Mutating a nanobody against a Fis family transcriptional regulator

The target is a Fis family transcriptional regulator from Halomonas.

Target sequence: MTAKEHGKIERKLVATLTHACEKAKYQLPGFEWLTHRVDYQHFPQSLVVTWVFDTSANLSKALNSNAKQLMLELTATVLYESDIVIDDIAQHVDFDSEQACLRTHNGDWKRRLRLTTTRH

Starting nanobody, numbered sequentially along the chain: EVQLVESGGGLVQPGGSLRLSCAASGRISSLDKTAWYRQAPGKGRELVAGIYGGGSTLYADSVKGRFTISRDNAKNTLYLQMNSLRPEDTAVYYCVARRYIKVVSIASLEEFYGYWGQGTLVTVSS

Computed backbone of the complex, before any changes:
């Protein structure tokens, strides 16, 4: 897959994820932002979308409600609309909070999310 | 474009108080995250306190109960009230604000847009 193809995929993902955020924002108290990461040498299995909340309490409430299923379904729709075929949506979705990042990484999302294929 | 200017830093004795102010040139109410970071000599920047899009406030454990973040949208100003100051609170304090961005590619996370002030020095000496 070429760098031009990677750029096309990235632009499509950002657009469709933005639409998913707009559909969901009033149903997700405490939701702040989302990010995605991918290693194109292991695409699409490496693709992960992370939904970030303000507090760990608000995240826990969402995960223990119908909002968890909503986030999974919205992410699955995003991948489908982006022509990305996957087996199990749960392997492509993560959840996190600003509070957890503050406590363990001093609010440094670059350190917490680590850009690279070498993350373990 | 938003420009941020901090003020209120200075020299203070342990146990003292300071109030930091951050004047914004744009509408602060249009920003989805406003926060204070600090950087002590020889250390990295760390988040001290933040106000998030839903109004939630978060504090680093080292300052909880002593510091209070607030903002006044009418005056376009972010504040940090610092009480019971300790020598380990000595640092340059930075005001930070971010425009509304809900989706950030991890490949561009280092380019994640944020506005930072120039910093104001707080020195707590015994």
């Amino acid at each position: 897959m070429t760098a031009k193809e990677h750029g096309k995929i990235e632009r499509k993902l950002v657009a469709t994820l933005t639409h998913a955020c707009e559909k969901a924002k009033y149903q997700l108290p405490g939701f702040e932002w989302l990010t995605h990461r991918v290693d194109y040498q292991h695409f699409p299995q490496s693709l992960v979308v992370t939904w970030v909340f303000d507090t760990s309490a608000n995240l826990s409430k969402a995960l223990n409600s119908n909002a968890k299923q909503l986030m999974l379904e919205l992410t699955a729709t995003v991948l489908y609309e982006s022509d990305i075929v996957i087996d199990d949506i749960a392997q492509h979705v993560d959840f996190d909070s600003e509070q957890a990042c503050l406590r363990t990484h001093n609010g440094d999302w670059k350190r917490r999310l680590r850009l690279t294929t070498t993350r373990h | 474009e938003v420009q941020l200017v901090e003020s209120g830093g200075g020299l203070v004795q342990p146990g003292g108080s300071l109030r930091l102010s951050c004047a914004a040139s744009g509408r602060i109410s249009s920003l989805d995250k406003t926060a204070w970071y600090r950087q002590a000599p020889g250390k990295g920047r760390e988040l001290v306190a933040g106000i998030y899009g839903g109004g939630s406030t978060l504090y680093a454990d080292s300052v909880k109960g002593r510091f209070t973040i607030s903002r006044d949208n009418a005056k376009n100003t972010l504040y940090l009230q610092m009480n019971s100051l300790r020598p380990e609170d000595t640092a340059v304090y930075y005001c930070v604000a971010r425009r509304y961005i809900k989706v950030v590619s991890i490949a561009s996370l280092e380019e994640f847009y944020g506005y930072w002030g120039q910093g104001t020095l707080v020195t707590v000496s015994s």

Every structure here is a computer model, and every effect on binding is predicted from those models rather than measured.

1. We begin with the starting nanobody as our reference and make E110D in its CDR3, where E110 only grazes target K110. With this mutation, the predicted association seems to hold. The shorter aspartate forms a salt bridge with target K110, but binder L109 loses its packing against target L113. The gain and loss may cancel, and we keep E110.

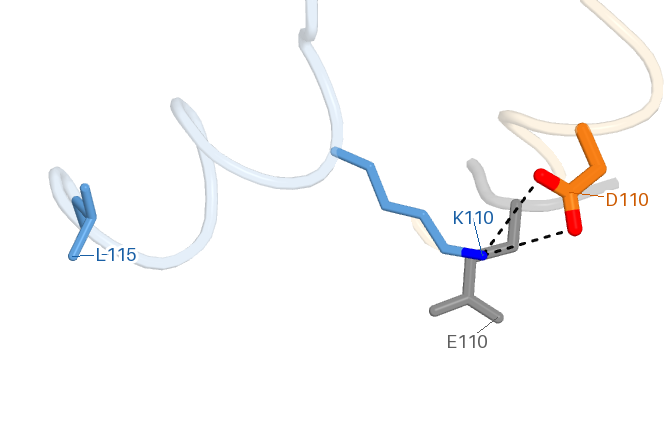
E110D beside target K110 and L115, with the old side chain in gray, the new one in orange and target residues in blue. In every panel, a dashed line is a polar contact in that particular model; a bond that most other predictions lack is treated as absent in the text.

2. V103Q changes a CDR3 valine that nestles against target V14, L17, T18 and L34. The binder is expected to bind less tightly. Glutamine gains a hydrogen bond to target H36 but leaves T18, while binder V104 and L109 lose contact with target W33 and L113, respectively. This largely nonpolar patch probably prefers a compact hydrocarbon to a longer amide, so valine stays.

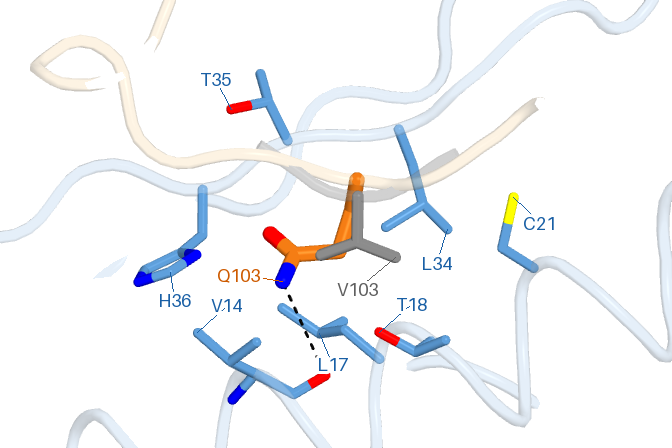
V103Q among target V14, L17, T18, L34 and H36.

3. Now take G55D/L58V/K102S/V104T. In CDR2, G55 has no regular partner and L58 rests on target E98 and Q99. In CDR3, K102 and V104 touch target C21 and W33, respectively, and hydrogen-bond along the target strand from E32 to T35. The prediction for this set: probable impairment. The variant cannot be placed reliably on the target, so we cannot blame any one mutation, and none is kept.

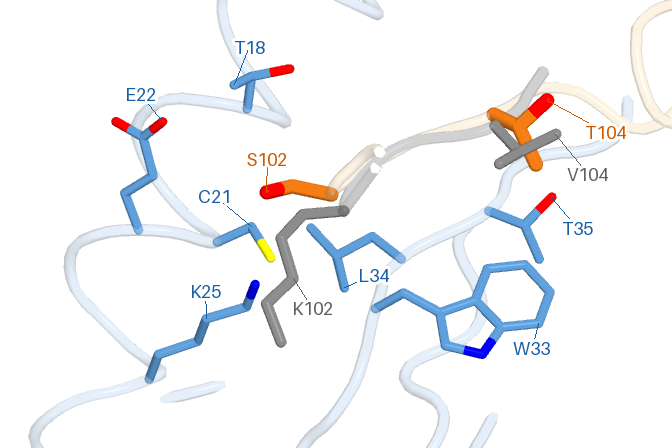
K102S and V104T near target C21, W33, L34 and T35.

4. S56H replaces a CDR2 serine that sits against target D54 and hydrogen-bonds to it. When it is introduced, the modelled complex is weaker. Histidine leans on target T55 instead. Its bulky ring probably cannot reproduce the close approach of a small hydroxyl to the carboxylate, and the reference stands.

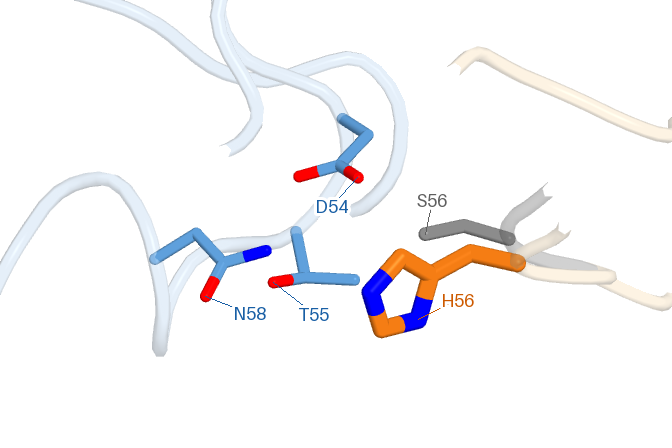
S56H beside target D54, T55 and N58.

5. L58H changes only the binder leucine lying against target E98 and Q99. Computationally, this variant binds far less favorably than the reference. No dependable binding arrangement emerges, leaving no new contacts to inspect. Perhaps a polar ring fits poorly against the carbon stems of those target side chains. Leucine remains.

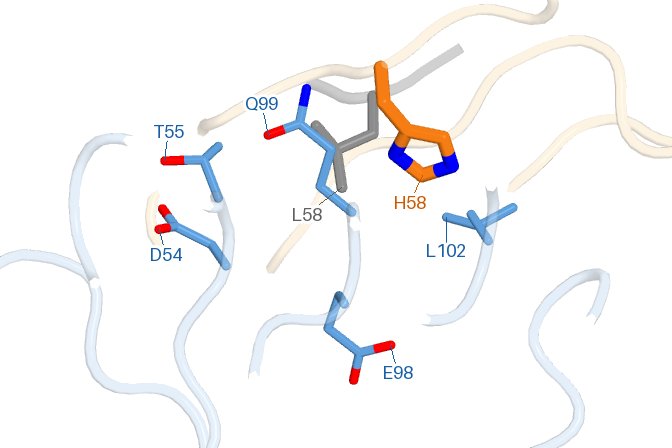
L58H near target E98, Q99 and L102.

6. S56T returns to the binder serine that hydrogen-bonds to target D54. With this mutation, the predicted association seems to improve. Threonine keeps both the bond and the packing, so the contacts alone do not explain the gain; its branched side chain may hold the hydroxyl more steadily. S56T joins the reference.

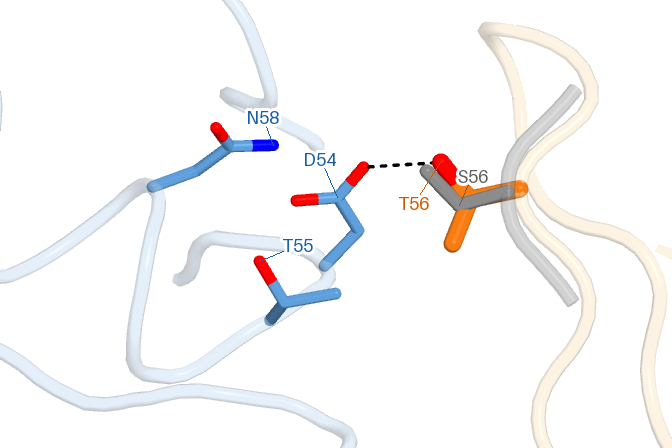
S56T beside target D54, T55 and N58.

7. F112L replaces a CDR3 phenylalanine that rests against target W33. The binder is expected to bind more tightly. Leucine touches both W33 and W109 of the target, suggesting that a smaller, flexible side chain fits these tryptophans better. Elsewhere, binder Y100 gains a hydrogen bond to target E22, and binder L47 loses contact with target G107. The reference now carries S56T/F112L.

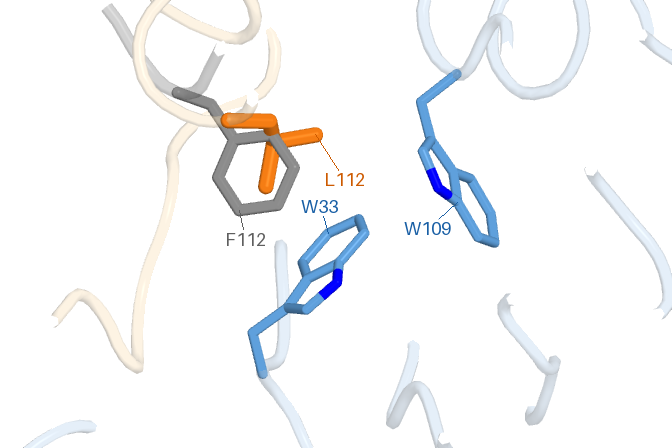
F112L with target W33 and W109.

8. L58R puts a positive charge where the binder's leucine meets target E98 and Q99. Its predicted effect: a probable impairment, and a large one. You might expect a salt bridge to target E98, but the model finds no convincing placement for the binder. Nearby opposite charge apparently cannot replace the fit of leucine, which we keep.

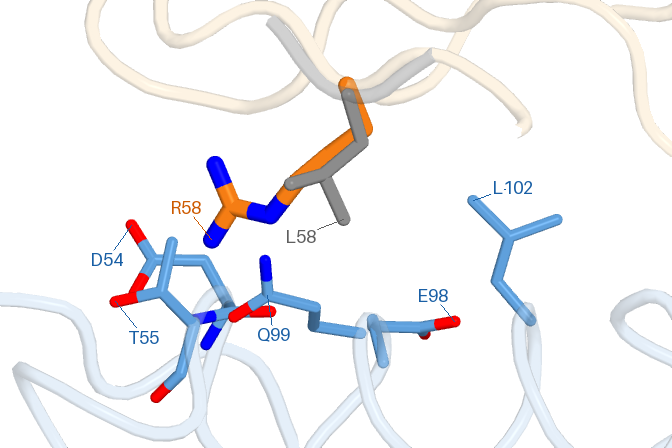
L58R, laid onto the earlier design's pose, near target E98, Q99 and L102.

9. This round combines G53S/I101P/K102R/I106A. Binder G53 bonds through its backbone to target E32, and binder I101 brushes target E32 and W33. Binder K102 touches target C21 and E32 and bonds to the E32 and L34 backbones, while binder I106 pairs with the target H36 backbone and covers target R37 and L113. When these mutations are introduced, the modelled complex is about as tight as before. Binder R102 keeps only its L34 bond, P101 has no lasting contact, and A106 leaves target L113. However, the backbone bonds of binder 53 and 106 survive, A106 adds one to target T35, and binder R98 and L109 gain packing on target W33. These may offset the losses; the reference is unchanged.

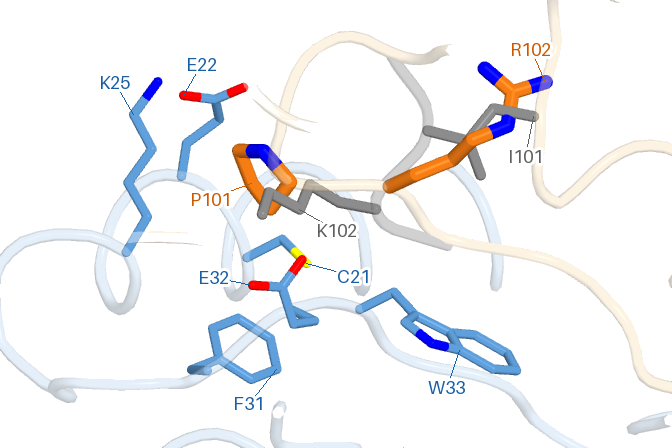
K102R and I101P near target C21, E22, E32 and W33.

10. R98Y/I101R/V104E/S105L lies entirely in CDR3. Binder R98 and I101 skim target E32 and W33, binder S105 skims target E10, T35 and H36, and the binder V104 backbone bonds to target L34 and T35. Computationally, this variant compares very unfavorably with the reference. It has no trustworthy docked structure. Added charge and bulk may disturb the strand pairing, but we cannot separate the mutations, and all are dropped.

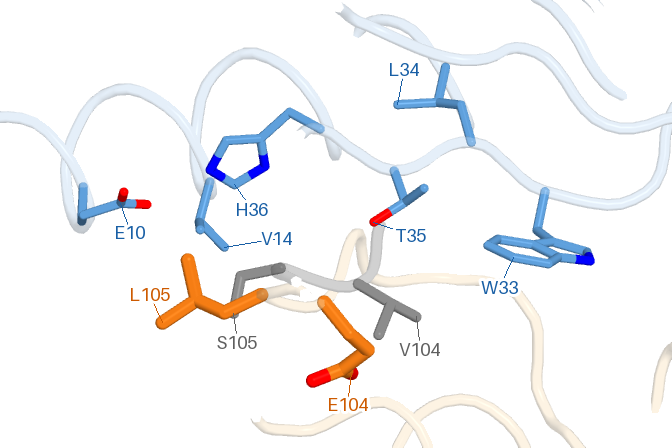
S105L and V104E near target E10, W33, L34, T35 and H36.

11. Next comes D32N/K102V/I106D/Y113F. In CDR1, D32 sits near the similarly charged target E32. Binder K102 and I106 hold the target strand at L34 and H36, and binder Y113 bonds to the backbone of target G107 and W109. With these mutations, the predicted association seems to deteriorate. The like-charge pairing disappears, binder R98 gains a salt bridge to target E98, and binder Y100 reaches target K25. Yet binder V102, D106 and F113 lack the old hydrogen bonds, and binder V103 leaves target V14. Loosened strand pairing plausibly outweighs the gains, and we keep the reference.

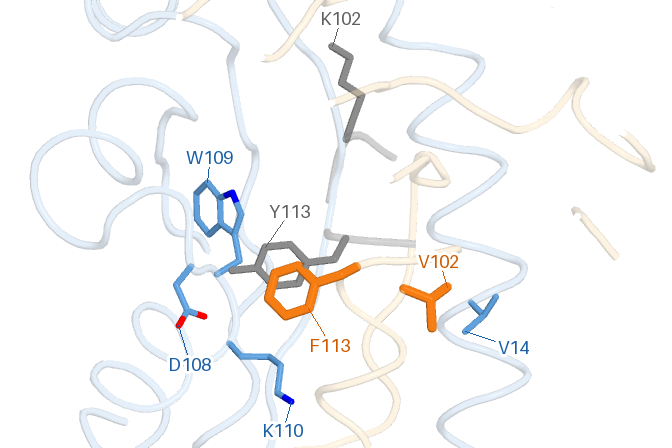
K102V and Y113F, with the old binder laid onto the new pose, near target V14, D108, W109 and K110.

12. K102Y alters just the binder lysine that touches target C21 and bonds to the E32 and L34 backbones. The binder is expected to bind about as tightly. Tyrosine keeps the L34 bond, spreads across target C21, E22, K25 and F31, and hydrogen-bonds to K25. It gives up target E32, however, and binder Y100 loses its bond to target E22. This looks like an even trade, and lysine stays.

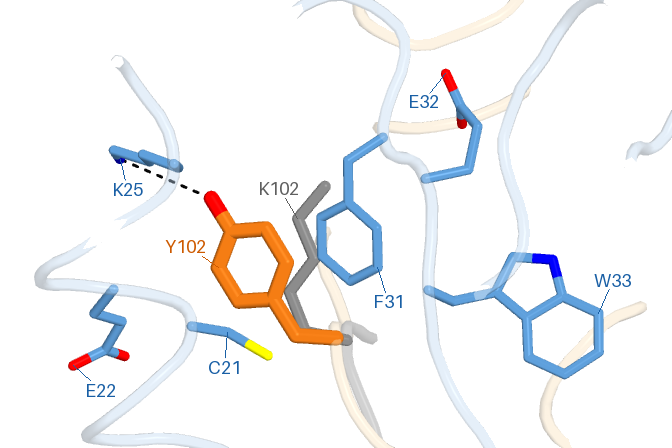
K102Y among target C21, E22, K25, F31 and E32.

13. We meet E110D again, now in a reference where binder E110 already forms a salt bridge with target K110. The prediction: a probable wash. Aspartate makes the same bridge, suggesting that either acid can reach this flexible lysine. The mutation is not carried forward.

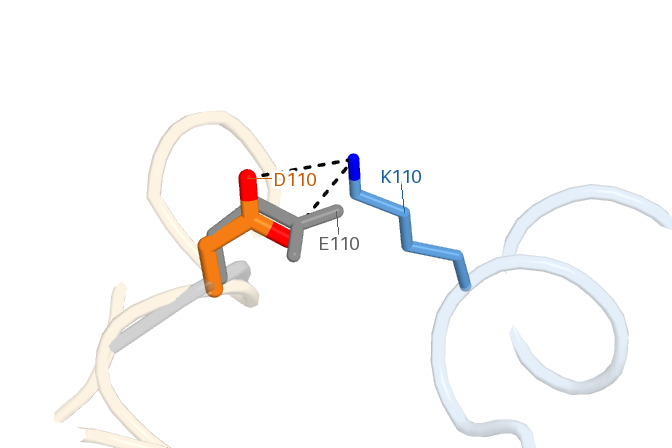
E110D beside target K110.

14. Consider G53N/S105H/I106Q/E110Q. Binder G53 bonds to target E32, and binder S105 lightly touches target E10, T35 and H36. Binder I106 engages target H36, R37 and L113, while binder E110 pairs with target K110. When the set is introduced, the modelled complex is weaker. Binder N53, V104 and H105 gain packing on target E32, W33 and H36, respectively, but Q106 loses the strand bond and makes only glancing contact. The salt bridge goes too, along with binder K102's bond to target E32 and binder V103's contact with target V14. A less securely seated CDR3 is the likely cost, and nothing is kept.

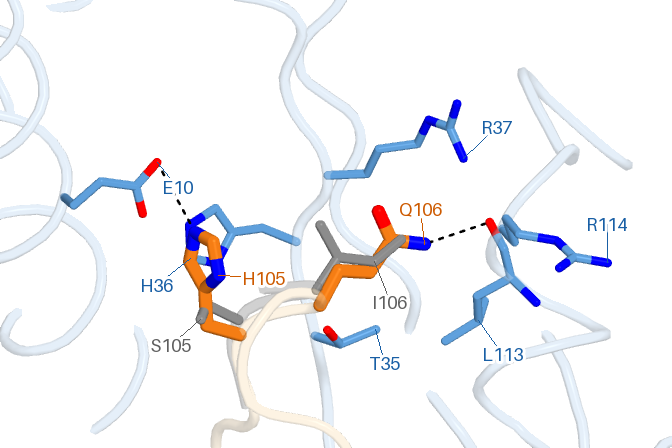
I106Q and S105H near target T35, H36, R37, L113 and R114.

15. V104S changes a binder valine whose backbone bonds to target L34 and T35. Computationally, the variant binds much less favorably than the reference. Serine keeps T35 but pairs with target H36 instead of L34, while binder Y100 and K102 lose their bonds to target E22 and E32. Valine favors an extended backbone, so its side chain may help align this whole stretch. We retain it.

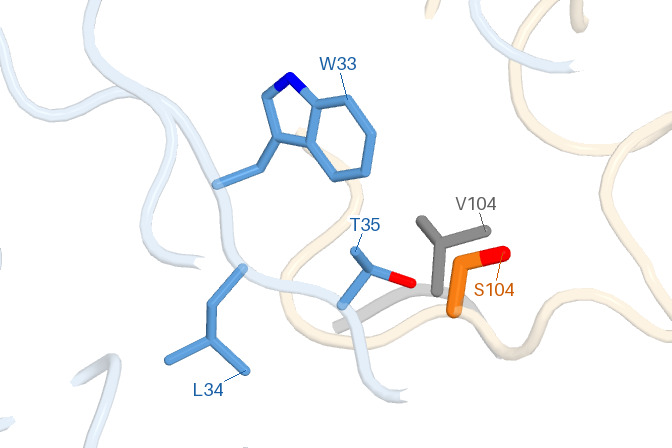
V104S beside target W33, L34 and T35.

16. L58I swaps the binder leucine on target E98 and Q99 for its isomer. With this mutation, the predicted association seems to deteriorate sharply. Isoleucine touches target L102 instead, and new packing between binder L109 and target W33 does not make up the difference. Since size and hydrophobicity hardly change, the position of the branch probably matters. Leucine stays.

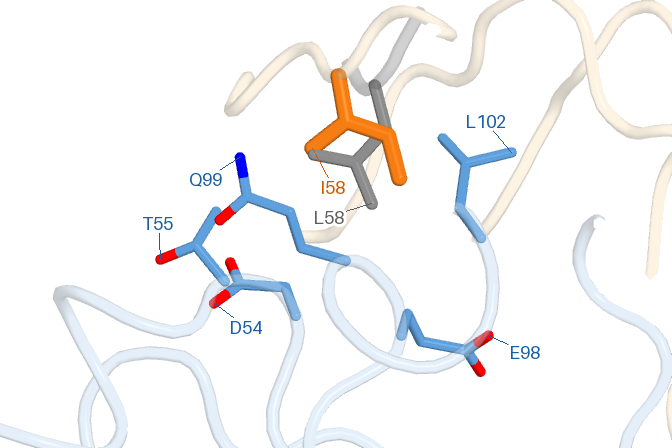
L58I near target E98, Q99 and L102.

17. T56R/L58S/K102H/V104W changes the binder's hydroxyl at target D54, its leucine at target E98 and Q99, and its residues paired with target L34. The binder is expected to bind far less tightly. No reliable complex is available to explain this, although earlier single mutations suggest that binder positions 56, 58 and 104 are each sensitive. The reference stands.

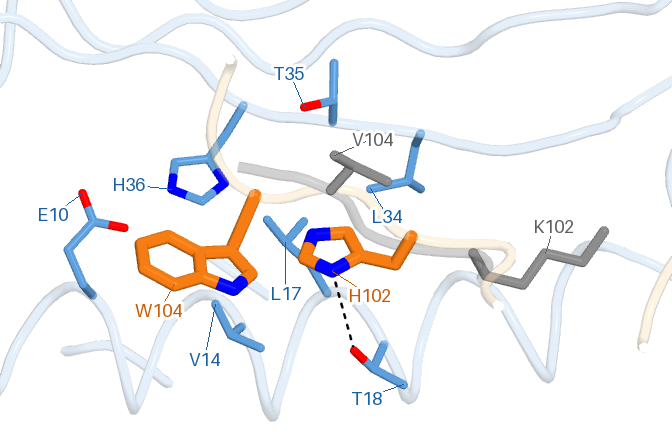
K102H and V104W near target V14, T18, L34, T35 and H36.

18. In Y100N/K102L/I106Y/Y113F, binder Y100 starts out bonded to target E22, and binder K102 engages target C21, E32 and L34. Binder I106 contacts target H36, R37 and L113, and binder Y113 bonds to the backbone of target G107 and W109. The prediction: a probable improvement, and a large one. Binder Y106 keeps the H36 pairing, lies against target R37, K110, L113 and R114, and adds hydrogen bonds to target T35 and K110. Binder L102 keeps the L34 pairing and touches target C21 and E22. Binder N100 and F113 have no persistent partners, and binder L112 leaves target W109. Meanwhile, binder K33 and R98 gain salt bridges to target E32 and E98, respectively, and binder D32 no longer sits close to target E32. The broad reach of tyrosine is an appealing explanation, but no variant isolates it. All four mutations enter the reference.

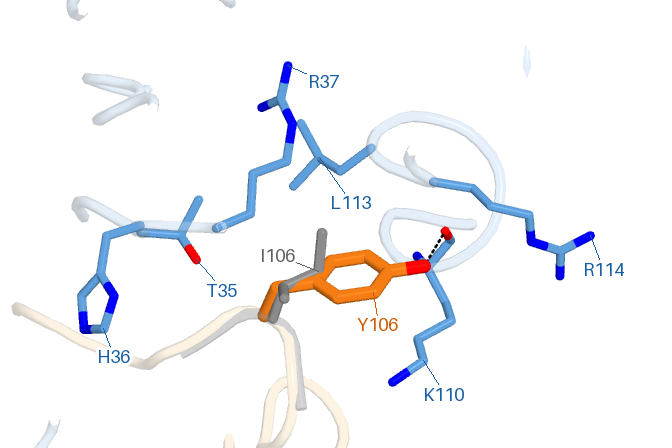
I106Y among target T35, H36, R37, K110, L113 and R114.

The best design overall carries S56T/Y100N/K102L/I106Y/F112L/Y113F. Its interface is modelled with confidence, and it is predicted to bind far better than the starting nanobody.

Final sequence: EVQLVESGGGLVQPGGSLRLSCAASGRISSLDKTAWYRQAPGKGRELVAGIYGGGTTLYADSVKGRFTISRDNAKNTLYLQMNSLRPEDTAVYYCVARRNILVVSYASLEELFGYWGQGTLVTVSS

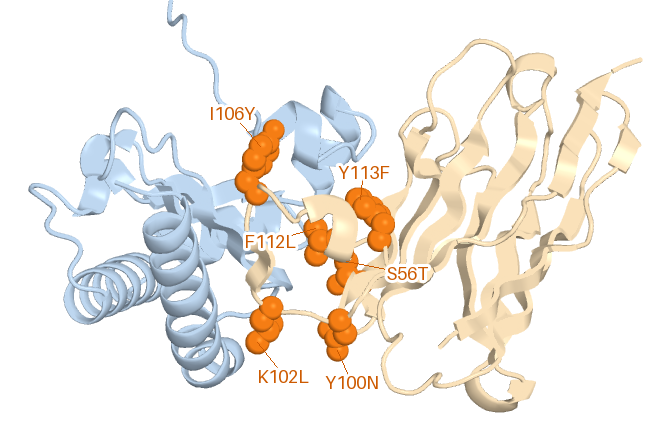
The whole final complex, with the target in pale blue, the binder in pale orange and side chains that differ from the start as orange spheres.

So what does this target want? The predictions favor a CDR3 whose residues 102 to 106 pair with the target strand from L34 to H36. They favor valine at binder 103, facing target V14, L17, T18 and L34, and valine at 104, probably to keep the backbone aligned. Binder 102 is more permissive: lysine, arginine, tyrosine and leucine all appear in designs that hold or improve, each preserving the bond to target L34. At binder 106, the best design has a large aromatic side chain that can also hydrogen-bond, while aspartate and glutamine appear only in losing combinations.

Around that strand, the predictions favor leucine specifically at binder 58, against target E98 and Q99, and a small hydroxyl at binder 56, preferably threonine, for target D54. Leucine is preferred to phenylalanine at binder 112, beside target W33. The best model also pairs binder K33 and R98 with target glutamates, while either acid serves at binder 110.

The predictions argue against the polar replacements tried at binder 103 and 104, a bulky ring at 56, and even a conservative swap at 58. They also suggest that extra contacts are worth little if the strand pairing is lost along the way.